Sequence variants of a minibinder against an Aliarcobacter ComF family protein

The binder covered a surface of strands, helices and loops, rich in lysine and arginine and interspersed with aromatic side chains, on a putative amidophosphoribosyltransferase of the ComF family from Aliarcobacter. All structures and binding effects described here were computed, and none was measured experimentally.

Target sequence: MEQFIKGNWTAGWTMDLHTVSCSKNSDGSFDTVRSEIGELVYKLKYQQDNTTITNLSNMVATFMKSRRIFNYIDAIIPVPPSKDRSLQPVTAIALEAGKLVGKKVDTNYIKKLKSTSEVKNIQNPDDRAKILKNAFGVIDNRYEGKNVLLFDDLYRSGTTLKELTNVLYKYGNVKNVYIITMTKTRVNR

Starting binder sequence: ELLREIRQFFKSMFEKFKREFKQLLKHLKKKNDSGKEKLDIVEDFFEDFEYEFEDDFQLMLEQQ

The predicted pose of the binder on its target:
């Protein structure tokens, strides 16, 4: 089930929760079930199942088009990856979904000014925000007065999305920032 | 009792972790990626498992 995600952005959504259920078997053991999107993302990230890119991109494209604000979006901006990799899942899905819906995908607009790879090891949200402050910039004013859509795979605390949104407003002079993530954790962080 | 439920949950999650981690290692052996990239993927797997564990634990408690 889709959910609204609140932050400093104009509006934001997640397409589904990452997990659906935890059920007890007759022998006392527990089974857990990921959502359909959660399972596809898991397969892409940890089973090298690149065929999930097409499925996820179609689902993302359908979800984007269903948003009432979609026709006003000037560009899709995938959240920059924190680590170098041969395959960048968020970028790959954004590029294909953007092609399917006929929207510009800009993978070069946001630049990383310092490393962000250690943020995930920090439990305190305020400490995470301090490390992320000034971690990002924009290359120019191409989206001044325009509407952009940030895209990411998983919403947890929203710390990176909040900082990117701040950078887009303050330094990009963007009119509206919208957020879509494929999944969200159940526990709020 | 609730403590017995929690023990069974931990056992189940540990078995899930072992199964999924073994599967990940199989896939990483087939890749030509650098040792650094493979380590980064393992670290991401641990982080994702921690978040899933927390969500699954909350679900277990809500169903009690």
């Amino acid at each position: 089930m889709e959910q609204f995600i609140k932050g400093n952005w104009t509006a934001g959504w997640t397409m589904d929760l990452h997990t659906v259920s935890c059920s007890k078997n007759s022998d006392g053991s527990f089974d857990t079930v990921r959502s359909e999107i959660g399972e596809l993302v898991y397969k892409l990230k940890y089973q090298q199942d690149n065929t999930t890119i097409t499925n996820l991109s179609n689902m993302v494209a359908t979800f984007m088009k269903s948003r009432r604000i979609f026709n006003y979006i000037d560009a899709i901006i995938p959240v920059p990856p924190s680590k170098d990799r041969s395959l960048q899942p968020v970028t790959a899905i954004a590029l294909e979904a953007g092609k399917l819906v006929g929207k510009k995908v800009d993978t070069n607009y946001i630049k990383k000014l310092k490393s962000t790879s250690e943020v995930k090891n920090i439990q305190n949200p305020d400490d995470r925000a301090k490390i992320l402050k000034n971690a990002f910039g924009v290359i120019d004013n191409r989206y001044e007065g325009k509407n952009v859509l940030l895209f990411d795979d998983l919403y947890r605390s929203g710390t990176t999305l909040k900082e990117l949104t701040n950078v887009l407003y303050k330094y990009g002079n963007v009119k509206n920032v919208y957020i879509i993530t494929m999944t969200k954790t159940r526990v709020n962080r | 009792e609730l403590l017995r439920e929690i023990r069974q949950f931990f056992k189940s999650m540990f078995e899930k972790f072992k199964r999924e981690f073994k599967q990940l290692l199989k896939h990483l052996k087939k890749k030509n990626d650098s040792g650094k990239e493979k380590l980064d993927i393992v670290e991401d797997f641990f982080e994702d498992f921690e978040y899933e564990f927390e969500d699954d634990f909350q679900l277990m408690l809500e169903q009690q």

The 64-residue binder consisted of two helices joined by a loop. Each variant was made from, and compared with, the best design up to that point, termed the parent sequence. Changes were carried forward only where stated.

(1) Changing K to Q at position 16, in the first helix, was predicted to impair binding severely. The lysine had hydrogen-bonded to target T32, despite lying near the like charge of target R34. The variant could not be placed reliably, so a role for that bond was only an inference.

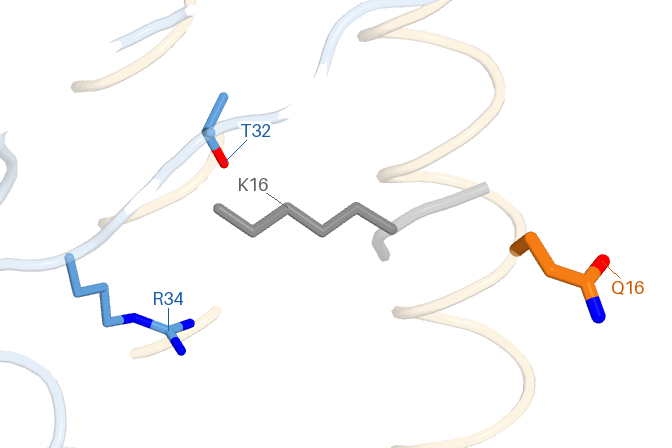
K to Q at position 16, overlaid on the parent pose, with the old side chain gray, the new one orange and target T32 and R34 blue. Only one of the repeated predictions is pictured each time, with dashes for its possible hydrogen bonds; the discussion ignores those that don't recur across predictions.

(2) With D to N at position 40, in the second helix, predicted affinity decreased sharply. The aspartate had rested against target K83 and bonded to it through the binder backbone. Asparagine could in principle do both, so these contacts did not explain why no dependable binding mode emerged.

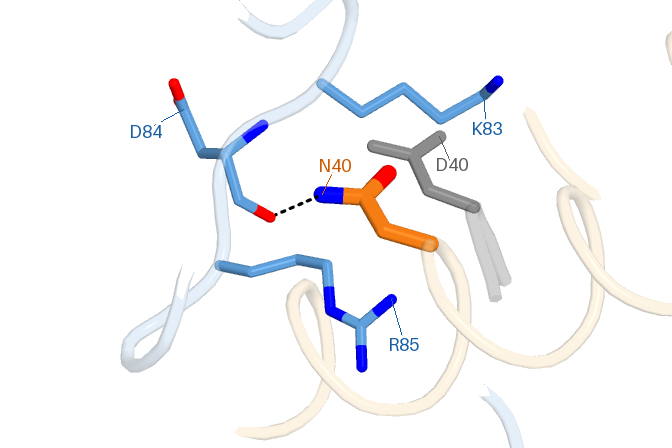
D to N at position 40, beside target K83, D84 and R85.

(3) Together, K to E at position 31, E to Y at position 37 and E to D at position 47 were predicted to be highly damaging. In the parent sequence, loop residue K31 had touched target Q48, E37 had engaged target R85 and S86, and E47 had formed a salt bridge with target R156. The variant's placement was uncertain, and no single change could be blamed.

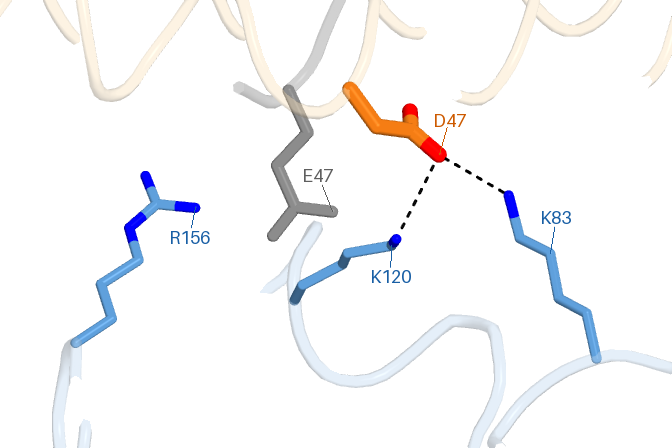
E to D at position 47, with target K83, K120 and R156.

(4) The combination of Q to N at position 8, D to N at position 40 and L to I at position 59 was predicted to improve binding and became the parent sequence. Binder N8 only grazed target G28 and F30, N40 hydrogen-bonded to the backbone of target D84, and I59 retained the packing against target S21, C22 and R186. Given variant 2, the effect of N40 appeared to depend on the accompanying changes.

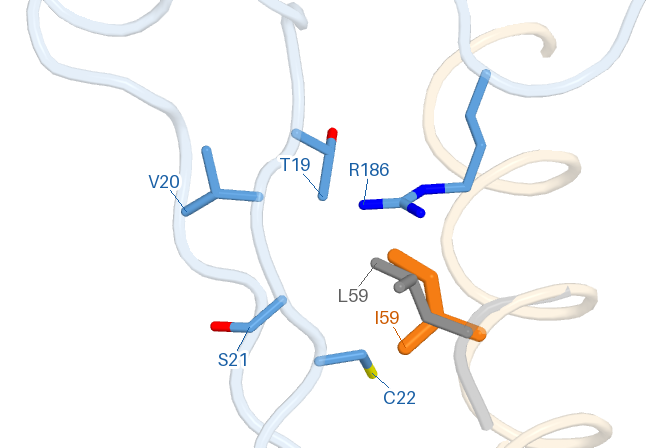
L to I at position 59, near target S21, C22 and R186.

(5) Changing D to N at position 48, D to L at position 55 and I to A at position 59 was expected to hurt greatly. Binder residue 48 lost its salt bridge to target K45, and leucine could not reproduce the hydrogen bonds to the backbone of target R186 and V187. The short alanine scarcely reached target C22 and R186. Any of these losses could have contributed.

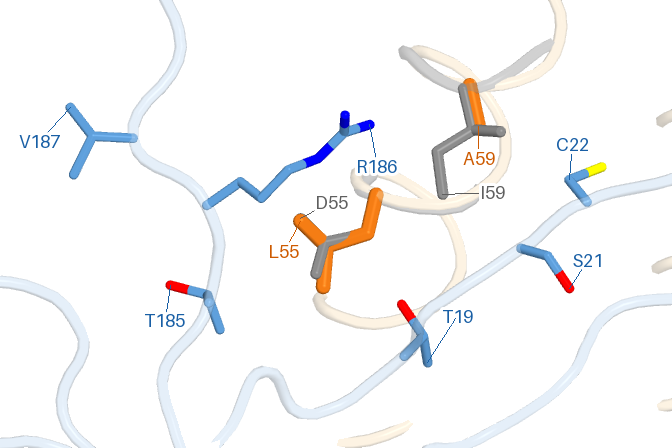
D to L at position 55 and I to A at position 59, with target C22, R186 and V187.

(6) Predicted affinity fell steeply with F to Y at position 45. The phenylalanine had nestled against target Y42 and Y46, where an added hydroxyl may have lacked room or a polar partner. No reliable model of the complex was available to check this.

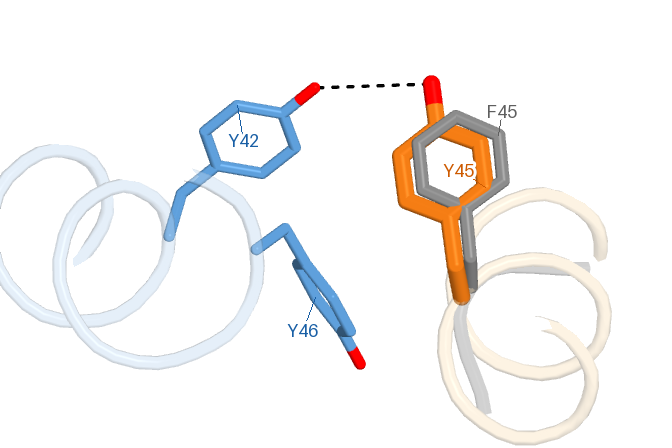
F to Y at position 45, beside target Y42 and Y46.

(7) A variant with S to Y at position 12, E to N at position 50 and E to K at position 52 was predicted to impair binding severely. The serine had bonded to the backbone of target F30, and the glutamates had paired with target R189 and R34, respectively. Removing or reversing negative charge beside arginines was a plausible cause, although the new geometry remained unresolved.

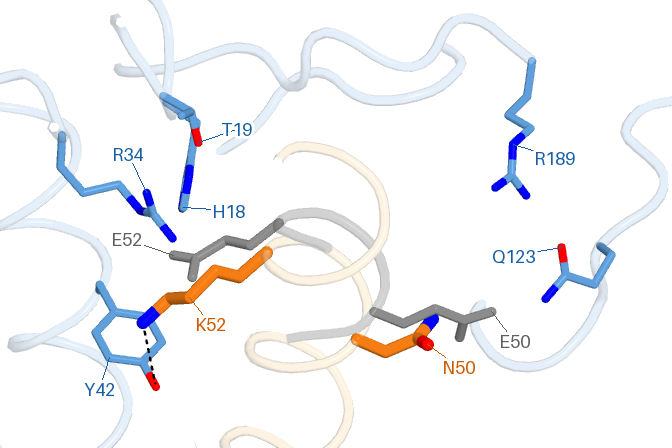
E to K at position 52 and E to N at position 50, with target H18, R34 and R189.

(8) On its own, E to A at position 20 was predicted to be very damaging, leaving no trustworthy bound arrangement. The glutamate had formed a salt bridge with target R34 and a hydrogen bond with target Y42. Alanine can make neither, which probably deprived the first helix of an anchor.

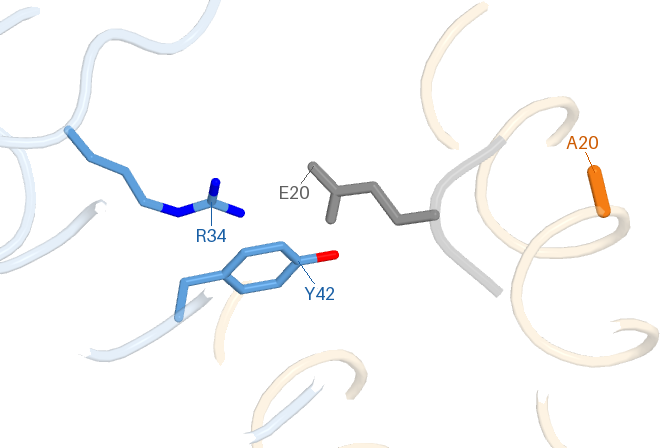
E to A at position 20, overlaid on the parent pose, with target R34 and Y42.

(9) Predicted affinity increased with N to G at position 32, and the change was carried forward. This loop asparagine had made no lasting target contact, whereas the glycine backbone hydrogen-bonded to target S86. Glycine's conformational freedom may have let the loop settle against the target.

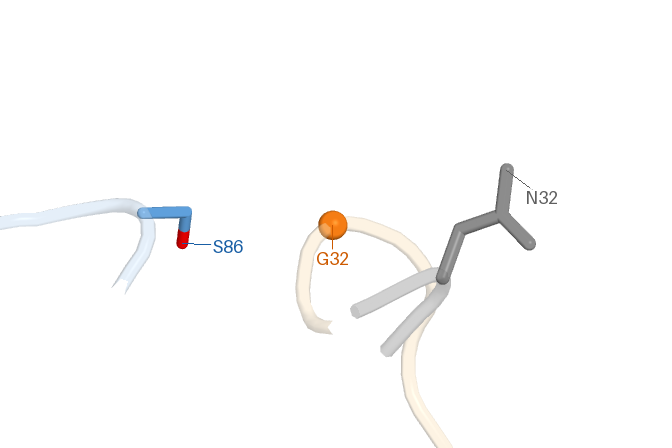
N to G at position 32, near target S86, with the old binder overlaid on the new pose.

(10) Combining E to N at position 1, H to V at position 27 and K to R at position 30 was expected to hurt greatly. Binder residue 1 still made no stable contact, while residues 27 and 30 shifted from the target's Q47–Q48 loop to Y46. Elsewhere, binder K16 lost its bond to target T32, suggesting a wider disturbance of the first helix.

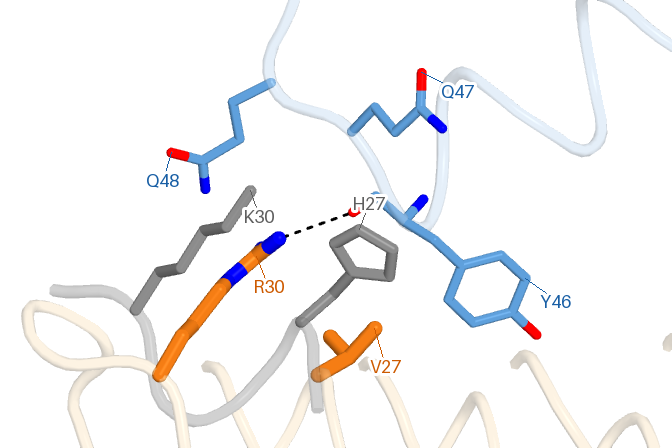
H to V at position 27 and K to R at position 30, with target Y46, Q47 and Q48.

(11) With Q to K at position 23, I to A at position 41 and M to Q at position 60, predicted affinity decreased. Binder K23 merely brushed target Y42, and Q60 still lay against target F30, but alanine gave up most of the isoleucine's packing with target Y46 and R85. That loss may have mattered, as may the broken salt bridge between binder E20 and target R34.

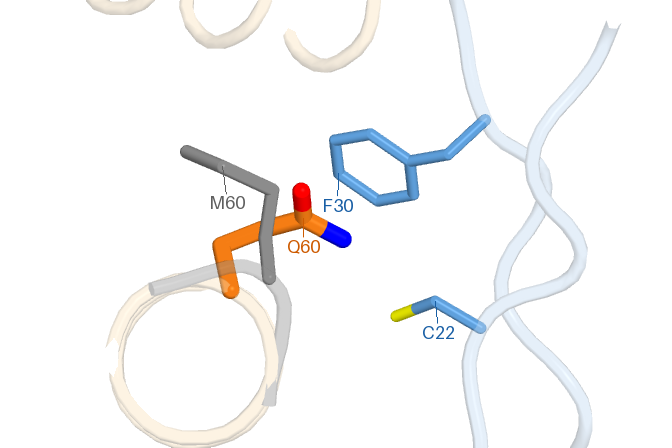
M to Q at position 60, beside target C22 and F30.

(12) The single change I to Q at position 41 was predicted to impair binding strongly. Glutamine made no persistent contact where isoleucine had met target Y46 and R85, and binder H27 also lost contacts with target Q47 and Q48. Together with variant 11, this suggested a need for nonpolar bulk.

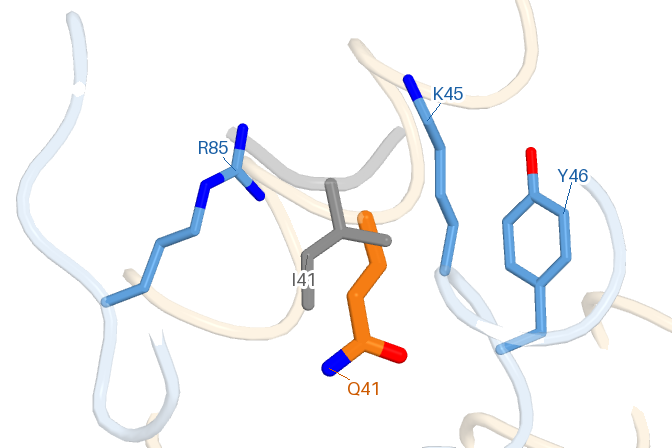
I to Q at position 41, with target K45, Y46 and R85.

(13) Changing N to I at position 8, F to Q at position 9 and D to N at position 44 was predicted to be highly damaging. Binder residue 8 traded target G28 and F30 for S29, and residue 9 lost target C22. Neutral N44 stayed against target Y46 but lacked the salt bridges to target K83 and K120. These effects could not be separated.

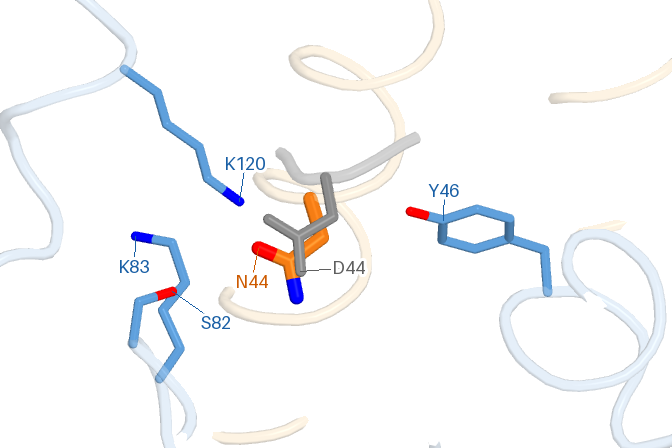
D to N at position 44, among target Y46, K83 and K120.

(14) Pairing S to Y at position 12 with K to Q at position 16 was expected to hurt. The tyrosine spread across target F30, D31 and T32 and hydrogen-bonded to T32, while the glutamine disengaged from the target. The new contacts apparently failed to offset those of the serine and lysine.

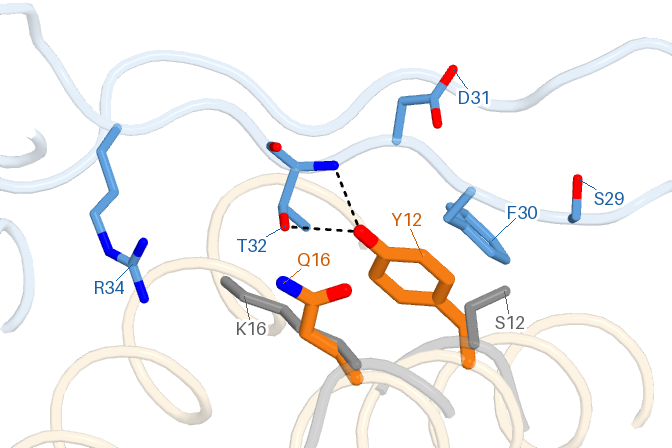
S to Y at position 12 and K to Q at position 16, with target F30, D31 and T32.

(15) Predicted affinity dropped sharply with E to V at position 47, Y to W at position 51 and M to K at position 60. Valine forfeited a salt bridge to target K83, tryptophan lost the hydrogen bond to target R156, and lysine hardly reached target F30. Both polar and packing losses could have contributed.

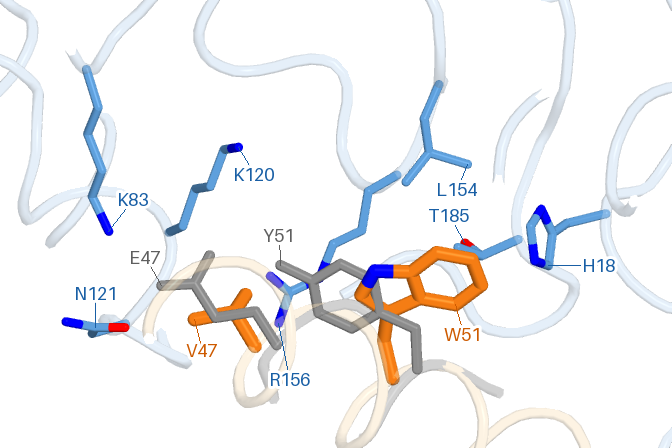
Y to W at position 51 and E to V at position 47, with target K83, K120, L154 and R156.

(16) Together, K to N at position 31 and Y to D at position 51 were predicted to be advantageous, and both entered the parent sequence. Binder N31 lay against target Q48, and D51 formed salt bridges with target R156 and R189. A carboxylate plausibly suited these arginines better than an aromatic ring, although neither change was tested alone.

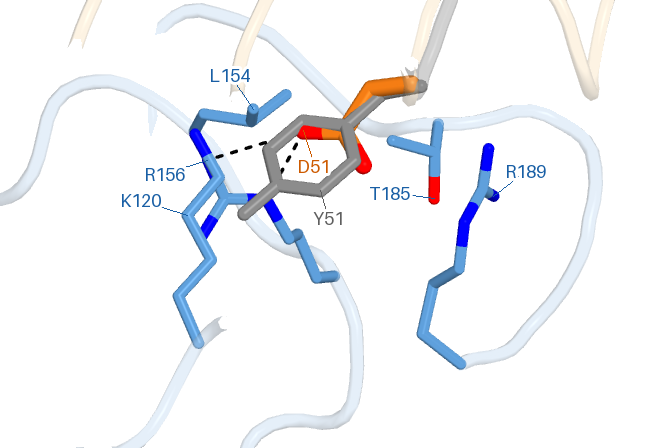
Y to D at position 51, near target R156, T185 and R189.

(17) A variant carrying E to D at position 20, N to G at position 40 and D to M at position 44 was predicted to impair binding severely. Binder D20 kept the pairing with target R34, but G40 lost the bond to target D84, and M44 the salt bridge to target K83. Glycine may also have destabilized the second helix.

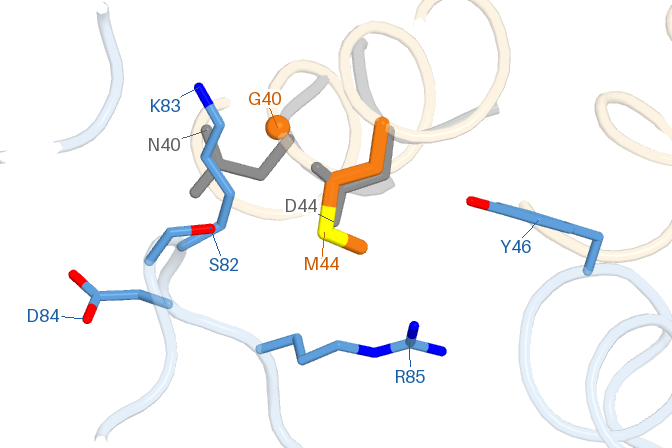
D to M at position 44 and N to G at position 40, with target Y46, K83 and D84.

(18) Alone, H to V at position 27 was predicted to be tolerated, with binding essentially unchanged, and the parent sequence was kept. Valine preserved the packing against target Q47 and Q48 without the histidine's hydrogen bond. That bond therefore seemed dispensable, and valine by itself was unlikely to explain variant 10.

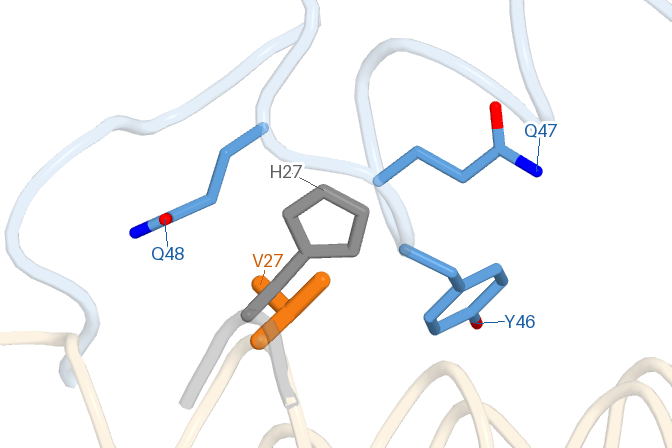
H to V at position 27, beside target Y46, Q47 and Q48.

The best design overall was variant 16, with predicted binding far better than at the start. It carried Q to N at position 8, K to N at position 31, N to G at position 32, D to N at position 40, Y to D at position 51 and L to I at position 59.

Final binder sequence: ELLREIRNFFKSMFEKFKREFKQLLKHLKKNGDSGKEKLNIVEDFFEDFEDEFEDDFQIMLEQQ

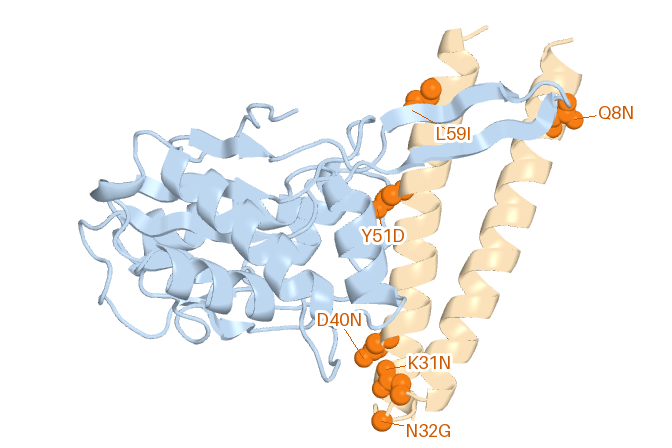
The final complex, with the target pale blue, the binder pale orange and side chains differing from the start as orange spheres.

For this target, the predictions favored nonpolar packing surrounded by acidic side chains. Binder L24, I41 and F45 gathered around target Y46, and adding polarity at position 41 or 45 was strongly disfavored. Binder E20 and E52 met target R34, while D44, E47 and D48 faced target K45, K83 and K120. Binder D51, E54 and D55 served the region around target R156 and R189. Among these acids, only E20 was tested in isolation.

The favored designs also kept binder K16 beside target T32, and the bulky nonpolar F9, I59 and M60 around target C22 and F30. Glycine suited loop position 32, and position 27 accepted either histidine or valine. The predictions argued against replacing binder K16 with glutamine and, mostly on the evidence of combined changes, against shrinking the nonpolar side chains or neutralizing or reversing the acids paired with the target's lysines and arginines.